# Designing an antibody against a bacterial cold-shock protein

The target, a cold-shock DNA-binding family protein from Acetobacteraceae: MPTGTVVWYQAHKGYGFIRPDDGGPDVMVHASVVEAAGRRELKKGEEITYEATQLPKKPAPIVTRIAPG

The starting antibody Fv: VH: QVQLVQSGAEVKKPGSSVKVSCKASGGTFGFSHFSWVRQAPGQGLEWMGWILFGYGYTNYAQKFQGRVIITADESSNTAYMELNSLKSEDTAVYYCAKDENDPEALKTGEEDPDLDIWGQGTMVTVSS VL: DIVLTQTPLSLPVSLGDQASISCRSSQSLVASDGYSLLHWYLQKPGQSPKLLIYKASDRASGVPDRFSGSGSGTDFTLKISRVEAEDLGVYFCSQSIRYNPITFGAGTKLELK

Predicted complex (target, then binder):
């Protein structure tokens, strides 16, 4: 599973971004994915193990799940 | 310049439904929240919910949960709000509003204001 | 839901006066980044609301510098240093600190004496 660092996550916006360790484009993570992993937020600078996909013609790839802990 | 243009006024009977459209032009919409806000005559503003355009995530105010459906059509850059089981209390002007997002600014953590760009409003009148 | 209480509800002024409008929140509006997510809008008769101030003190694009916002946490103020005719209308505060819902104050009508 890819790993990356939280660039920012803003609970009031309901999303944030993870910067992949392998240098790809930043990946959008929505609150629904964060909450499905049992979390209320992600902290800037936190290392995250995740799965992602690129939807056609979208500005950023999206996170589909985050690994626990 | 971003513009939001809404569908025209509607007169509805109680118990029916209304679907209002909001067409966006002049910008990038992939991280935009399209909110719907209503205002009854002589009253304040009431947020109904939003959709994250292009991604389909929705969020509804509890008061409208189960009655409101917010959707988007990416091919036409149009958001929709459908309100079911209309009552006279639903008589209001319905606004769409969006944040103005710049994907490059989002990479740096800069924030755009919420509810920055507003449509012209759609009057929905519910009467017997 | 977070309740926003605006005072006064009606504010009669003469052109050229300074005007001051208060918004008080039932809960803190400070986000994790330290900003207060309190915003101000002006709605003129027959028009959509227009954003004036966001994050308590940041002016939206094209808003004259006679408009200023201040405050943090729960107590916020909008000031207009010299009221002009184009400033007349209803002012709303709004908060977006929670993902759901966004809420608005009841409005303050700025009107000529």
């Amino acid at each position: 599973m890819p790993t990356g660092t939280v660039v920012w996550y803003q609970a009031h916006k309901g999303y944030g971004f993870i910067r992949p360790d392998d240098g790809g484009p930043d990946v959008m993570v929505h609150a629904s994915v964060v909450e499905a992993a049992g979390r209320r937020e992600l902290k800037k600078g936190e290392e995250i193990t995740y799965e992602a996909t690129q939807l056609p013609k979208k500005p950023a790839p999206i996170v589909t799940r985050i690994a626990p802990g | 310049q971003v513009q939001l243009v809404q569908s025209g006024a509607e007169v509805k009977k109680p118990g029916s439904s209304v679907k209002v459209s909001c067409k966006a032009s002049g910008g990038t919409f992939g991280f935009s929240h399209f909110s719907w806000v209503r205002q009854a005559p002589g009253q304040g503003l009431e947020w109904m919910g939003w959709i994250l355009f292009g991604y389909g995530y929705t969020n509804y105010a509890q008061k409208f949960q189960g009655r409101v459906i917010i959707t988007a059509d990416e091919s036409s850059n149009t958001a929709y709000m459908e309100l079911n089981s209309l009552k006279s209390e639903d008589t209001a002007v319905y606004y769409c509003a969006k944040d103005e997002n710049d994907p490059e600014a989002l990479k740096t953590g800069e924030e755009d204001p919420d509810l920055d760009i507003w449509g012209q409003g759609t009057m929905v009148t519910v009467s017997s | 839901d977070i309740v926003l209480t605006q005072t006064p509800l009606s504010l009669p002024v003469s052109l050229g006066d300074q005007a001051s409008i208060s918004c008080r929140s039932s809960q803190s509006l400070v986000a994790s980044d330290g900003y207060s997510l309190l915003h101000w809008y002006l709605q003129k008769p027959g028009q959509s609301p227009k954003l004036l101030i966001y994050k308590a003190s940041d002016r939206a694009s094209g808003v004259p510098d006679r408009f200023s916002g201040s405050g943090s946490g729960t107590d916020f103020t909008l000031k207009i240093s010299r009221v002009e005719a184009e400033d007349l209308g209803v002012y709303f505060c709004s908060q977006s600190i929670r993902y759901n819902p966004i809420t608005f104050g009841a409005g303050t009508k700025l009107e000529l004496k």

HC and LC mark the antibody's heavy and light chains, and residues without either label belong to the target. Numbering runs sequentially along each chain.

The site covers a strand surface bearing Trp8, Gln10, Tyr15, Phe17, Met28, His30 and Ile62, with loops carrying His12 and Lys13, and Lys58 to Ala60. All structures and binding effects described here are computed, not observed. Each variant is built from and compared with the best design so far, called the reference.

## CDR-H2 and the third loops of both chains

What happens on changing HC tyrosine 55 to arginine, HC tyrosine 57 to histidine and LC isoleucine 97 to valine? The variant is predicted to bind much more weakly. In the reference, HC Tyr55 rests against Met28, Lys58, Pro59 and Ile62 and hydrogen-bonds to the Ala60 backbone, HC Tyr57 lies against His30, and LC Ile97 grazes His12. Arginine may suit that largely nonpolar patch poorly, but the variant has no reliable modelled placement, and no single mutation can be blamed.

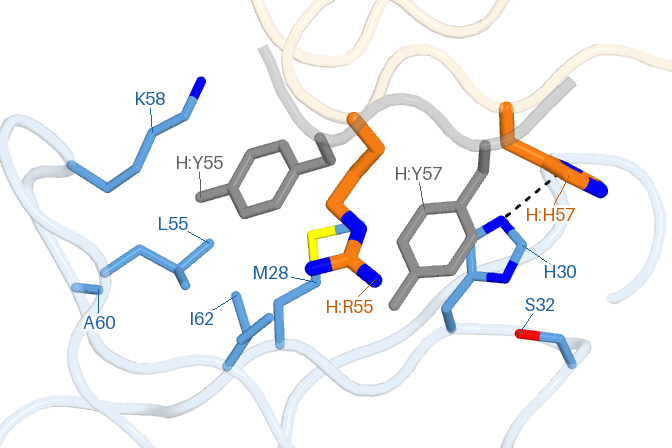
HC tyrosine 55 to arginine and tyrosine 57 to histidine near Met28, His30 and Lys58, with old side chains gray, new ones orange and target residues blue. Throughout, dashed lines are the polar contacts of just the one model drawn; the description keeps to bonds found in a majority of the models.

How does HC asparagine 101 to arginine fare? Predicted affinity increases greatly, and this variant becomes the reference. The asparagine in CDR-H3 has no lasting target contact, whereas the longer arginine reaches Tyr15 and hydrogen-bonds to it. The new bond appears to outweigh the cost of placing a positive charge near Lys13.

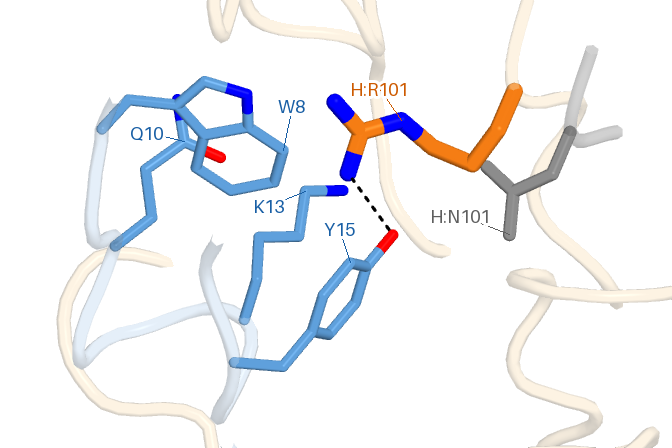
HC asparagine 101 to arginine, with Trp8, Gln10, Lys13 and Tyr15.

What follows from HC glutamate 110 to glutamine, HC glutamate 111 to leucine and LC tyrosine 99 to leucine? Predicted affinity is much lower, so the reference stands. HC 110 only brushes Gln10 either way. HC Leu111 touches Gln10 and His12 but cannot make the glutamate's hydrogen bonds to them. LC Leu99 lies along Ala11 to Gly14, where the tyrosine leaned on His12. Losing hydrogen bonds and negative charge beside a basic loop could be the cost, though the effects are not separable.

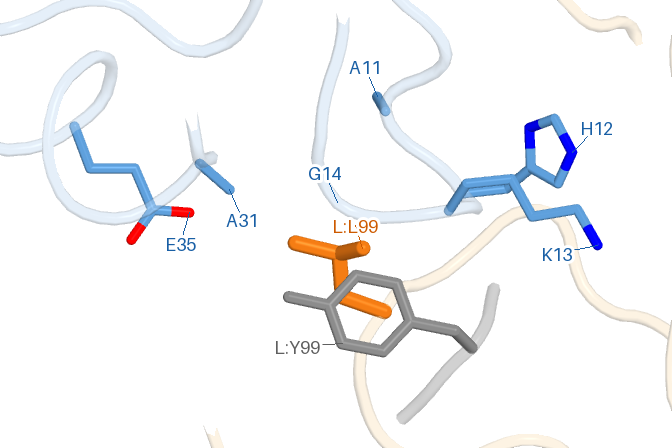
LC tyrosine 99 to leucine, with Ala11, His12, Lys13 and Gly14.

## The aromatic residues of CDR-H1 and CDR-H2

What does HC phenylalanine 31 to tyrosine do? It is predicted to impair binding and is dropped. Both residues touch Tyr15, Phe17 and Pro59 and make a backbone hydrogen bond to Tyr15. The tyrosine, however, gives up contact with Met28 and Ala60, and HC Tyr55 loses its hydrogen bond to Ala60. The added hydroxyl probably fits poorly in these nonpolar surroundings.

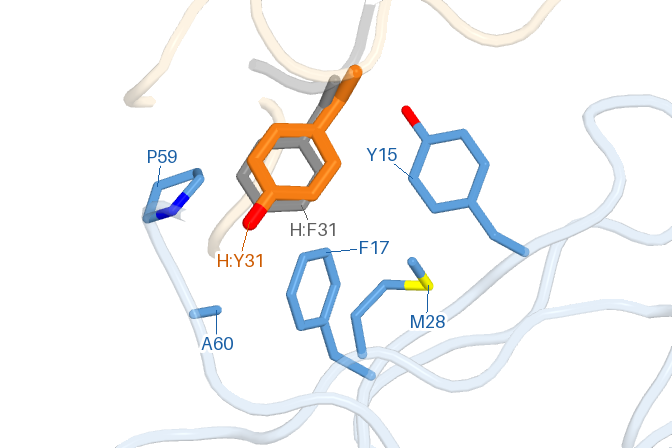
HC phenylalanine 31 to tyrosine, with Tyr15, Phe17, Met28 and Pro59.

What is the effect of HC tyrosine 57 to arginine? Predicted affinity decreases sharply, and the tyrosine stays. Arginine still touches His30, but other contacts shift. HC Phe31 parts from Tyr15, HC Trp50 parts from Lys13, and the HC Gly109 backbone loses its hydrogen bond to Gln10. New contacts from HC Glu111 to Gln10 and LC Tyr99 to Lys13 apparently do not compensate.

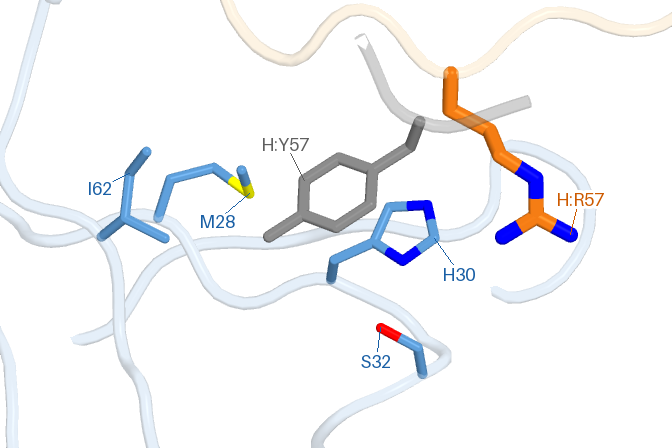
HC tyrosine 57 to arginine, with Met28, His30 and Ser32.

And HC tyrosine 57 to isoleucine? This variant is also predicted to bind much more weakly and is set aside. The His30 contact survives, while HC Phe31 and HC Trp50 again lose Tyr15 and Lys13. Since charged and nonpolar replacements both do badly, the tyrosine's flat ring may matter, perhaps by steadying its neighbours.

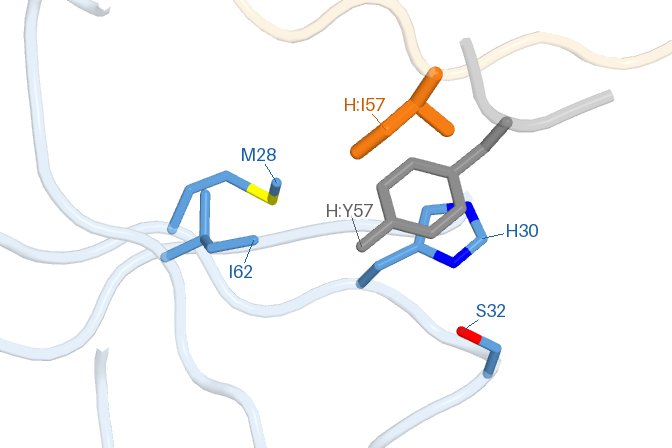
HC tyrosine 57 to isoleucine, with Met28, His30 and Ile62.

How do HC tyrosine 55 to aspartate, HC leucine 106 to isoleucine and LC tyrosine 99 to isoleucine work together? Predicted affinity is far lower, leaving the reference unchanged. The mutations remove the rings beside Met28 and His12 and alter the residue whose backbone hydrogen-bonds to Trp8. A short, charged aspartate seems ill suited to Met28, Pro59 and Ile62, but without a dependable model of the complex, the cause remains open.

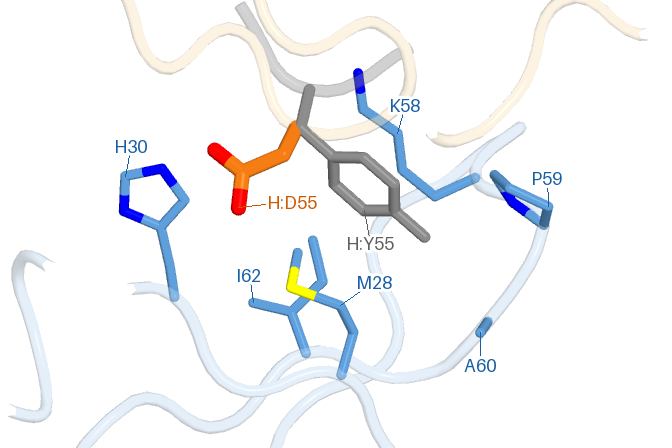
HC tyrosine 55 to aspartate, with Met28, Lys58, Pro59 and Ile62.

What about HC tyrosine 57 to asparagine, HC leucine 106 to valine and HC glutamate 110 to aspartate? The set is predicted to impair binding severely and is not kept. HC Asn57 still meets His30, HC Val106 keeps the backbone bond to Trp8 and adds contact with Tyr15 and Phe17, and HC Asp110 remains marginal. Elsewhere, hydrogen bonds form to Trp8 and Glu35, but HC Asp99 loses its salt bridge with Lys13. The result fits a need for the ring at HC 57 without isolating it.

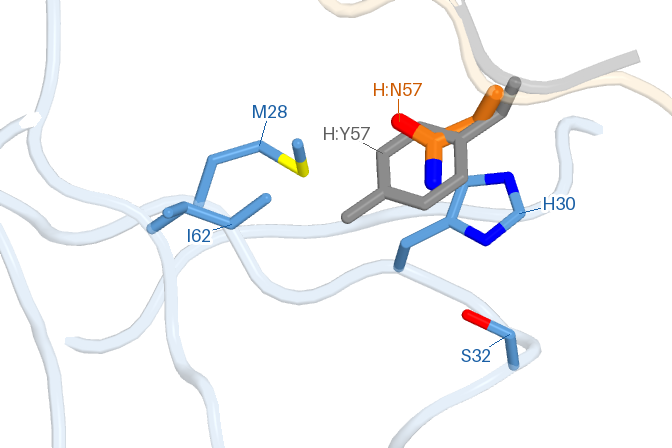
HC tyrosine 57 to asparagine, with Met28, His30 and Ser32.

## Around Pro59 and His12

What comes of HC tyrosine 55 to phenylalanine, HC aspartate 112 to threonine and LC leucine 37 to tyrosine? Predicted affinity is higher, and all three mutations enter the reference. HC Phe55 gives up the hydrogen bond to Ala60 but still covers Met28, Pro59 and Ile62, suggesting that the hydroxyl is dispensable. HC Thr112 preserves the backbone bond to Lys13, and LC Tyr37 takes over the leucine's contact with His12. HC Tyr57 gains Met28 and HC Arg101 gains Trp8 and a hydrogen bond to Gln10, while HC Phe31 loses packing against Tyr15 and Met28. The credit belongs to the set.

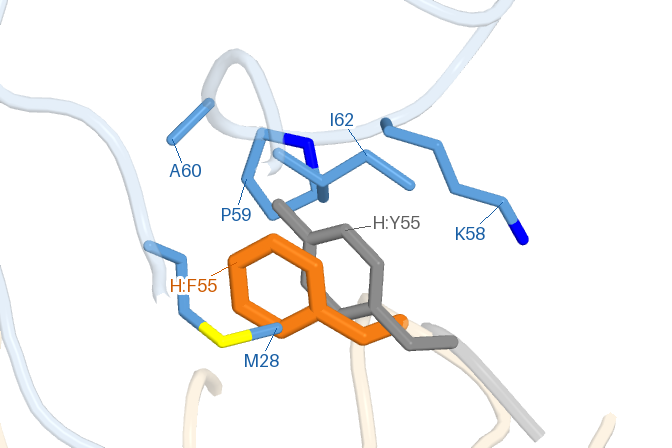
HC tyrosine 55 to phenylalanine, with Met28, Pro59, Ala60 and Ile62.

What results from HC glycine 30 to alanine, HC glutamate 111 to aspartate and LC serine 96 to asparagine? The combination is predicted to improve binding and becomes the reference. The alanine reaches Pro59, where glycine had no stable contact. The shorter HC Asp111 keeps the hydrogen bond to His12 but no longer lies against His12 and Lys13. LC 96 scarcely touches His12 in either form. HC Phe31 regains Tyr15, and HC Arg101 shifts from Trp8 toward Lys13. The added nonpolar contact may help, but it is not tested alone.

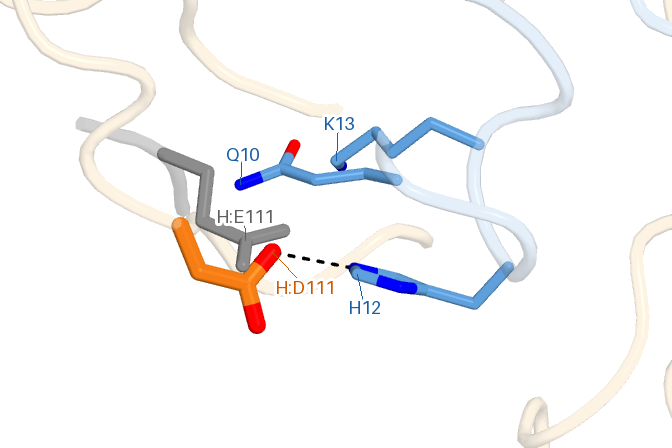
HC glutamate 111 to aspartate, with Gln10, His12 and Lys13.

## Beside Trp8 and His12

What does HC leucine 106 to isoleucine do by itself? Predicted affinity is about the same, so leucine stays. Isoleucine retains the backbone hydrogen bond and packing with Trp8 and also reaches Tyr15 and Phe17, while HC Phe31 loses its packing against Tyr15. These changes may simply cancel.

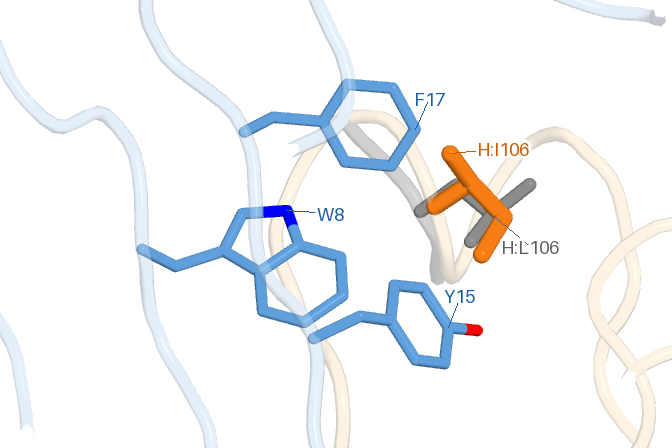
HC leucine 106 to isoleucine, with Trp8, Tyr15 and Phe17.

How does LC asparagine 96 to tyrosine turn out? The variant is predicted to bind more weakly and is discarded. The large ring, like the asparagine, only skims His12. HC Arg101 loses its packing against Lys13 and HC Leu106 gains Phe17, but these contacts offer no clear explanation.

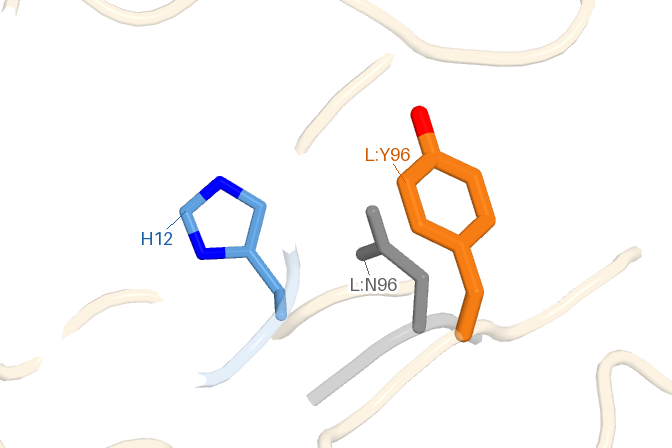
LC asparagine 96 to tyrosine, with His12.

What happens with HC leucine 106 to arginine? Predicted affinity is essentially unchanged, and the reference holds. The side chain trades Trp8 for Phe17, and the backbone bond to Trp8 persists. HC Ala105 adds its own backbone bond to Trp8, while HC Phe31 loses packing against Tyr15. Tolerance of such different side chains suggests that HC 106 contributes mainly through its backbone.

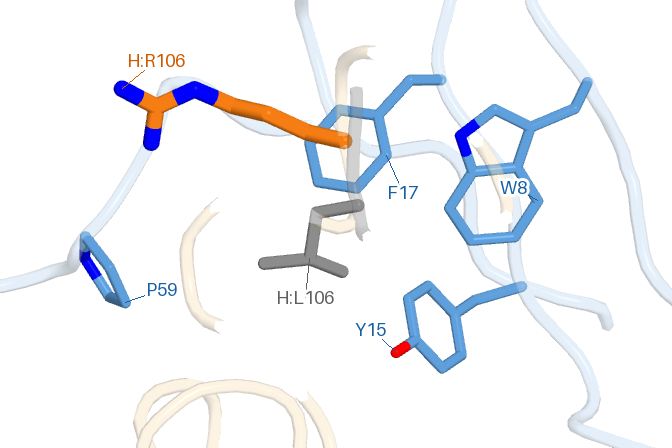
HC leucine 106 to arginine, with Trp8, Tyr15 and Phe17.

What about LC tyrosine 37 to asparagine? Binding is predicted to stay much the same, and the mutation is not adopted. The smaller residue hardly reaches His12, but LC Tyr99 now rests against it, which may compensate. Losing the contact of HC Leu106 with the Trp8 ring and the hydrogen bond from LC Ser32 to Glu41 has little apparent net effect.

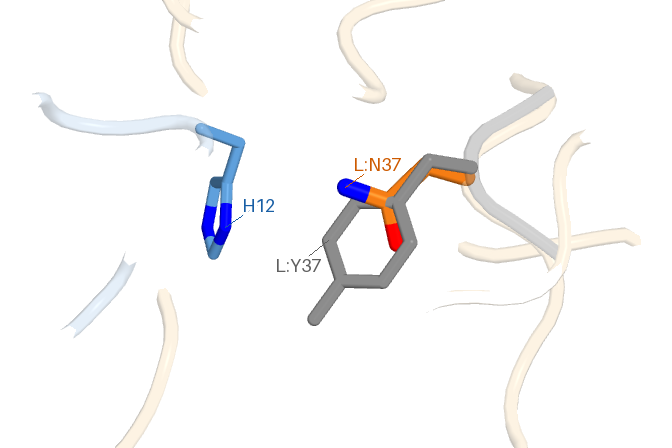
LC tyrosine 37 to asparagine, with His12.

## The Met28 patch and the His12 loop

What follows from HC phenylalanine 55 to glycine, HC aspartate 111 to serine and LC isoleucine 97 to serine? Predicted affinity decreases, and the reference is retained. Glycine leaves Met28, Pro59 and Ile62 without their partner ring, HC Ser111 lacks the hydrogen bond to His12, and LC 97 stays peripheral. HC Phe31 picks up Met28 and HC Glu74 forms a salt bridge with Lys58, but HC Arg101 moves off Lys13. Either the lost ring or the lost hydrogen bond could account for the decline.

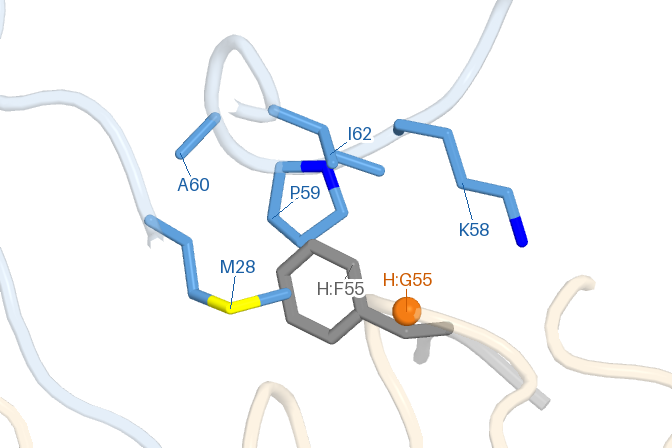
HC phenylalanine 55 to glycine, with Met28, Lys58, Pro59 and Ile62.

## The interface as a whole

The best design carries HC Ala30, Phe55, Arg101, Asp111 and Thr112, with LC Tyr37 and Asn96. It is predicted to bind much more tightly than the starting antibody, with a confidently modelled interface.

Its sequence: VH: QVQLVQSGAEVKKPGSSVKVSCKASGGTFAFSHFSWVRQAPGQGLEWMGWILFGFGYTNYAQKFQGRVIITADESSNTAYMELNSLKSEDTAVYYCAKDERDPEALKTGEDTPDLDIWGQGTMVTVSS VL: DIVLTQTPLSLPVSLGDQASISCRSSQSLVASDGYSYLHWYLQKPGQSPKLLIYKASDRASGVPDRFSGSGSGTDFTLKISRVEAEDLGVYFCSQNIRYNPITFGAGTKLELK

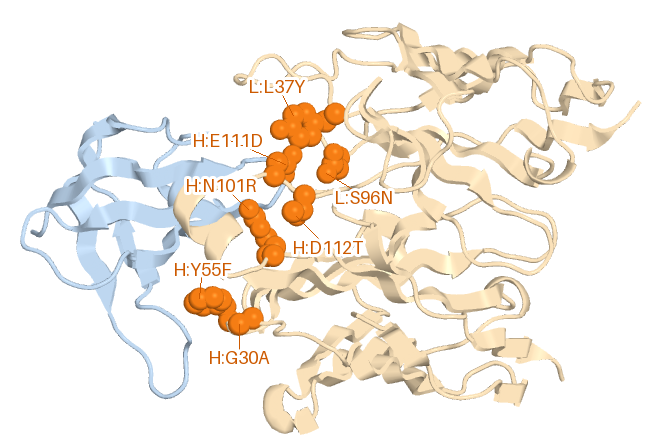
The whole final complex, with the target pale blue, the antibody pale orange and side chains that differ from the start as orange spheres.

The predictions favor aromatic rings over the target's strand surface: phenylalanine at HC 31 against Tyr15, Phe17 and Pro59, phenylalanine at HC 55 against Met28, Pro59 and Ile62, and tyrosine at HC 57 against His30. They also favor arginine at HC 101, whose reach allows hydrogen bonds to Tyr15 and Gln10 and which gives the clearest predicted gain from a single mutation.

Around the target's basic loop, the preferred model has salt bridges from HC Asp99 and HC Asp114 to Lys13, an acidic HC 111 hydrogen-bonding to His12, and LC Tyr99 alongside, though none of these is tested alone. HC 106 and LC 37 appear more forgiving.

The predictions argue against replacing HC Tyr57, adding a hydroxyl at HC 31 or placing tyrosine at LC 96. On the weaker evidence of combined mutations, they also discourage charged residues or glycine at HC 55, loss of the acid at HC 111 and aliphatic residues at LC 99.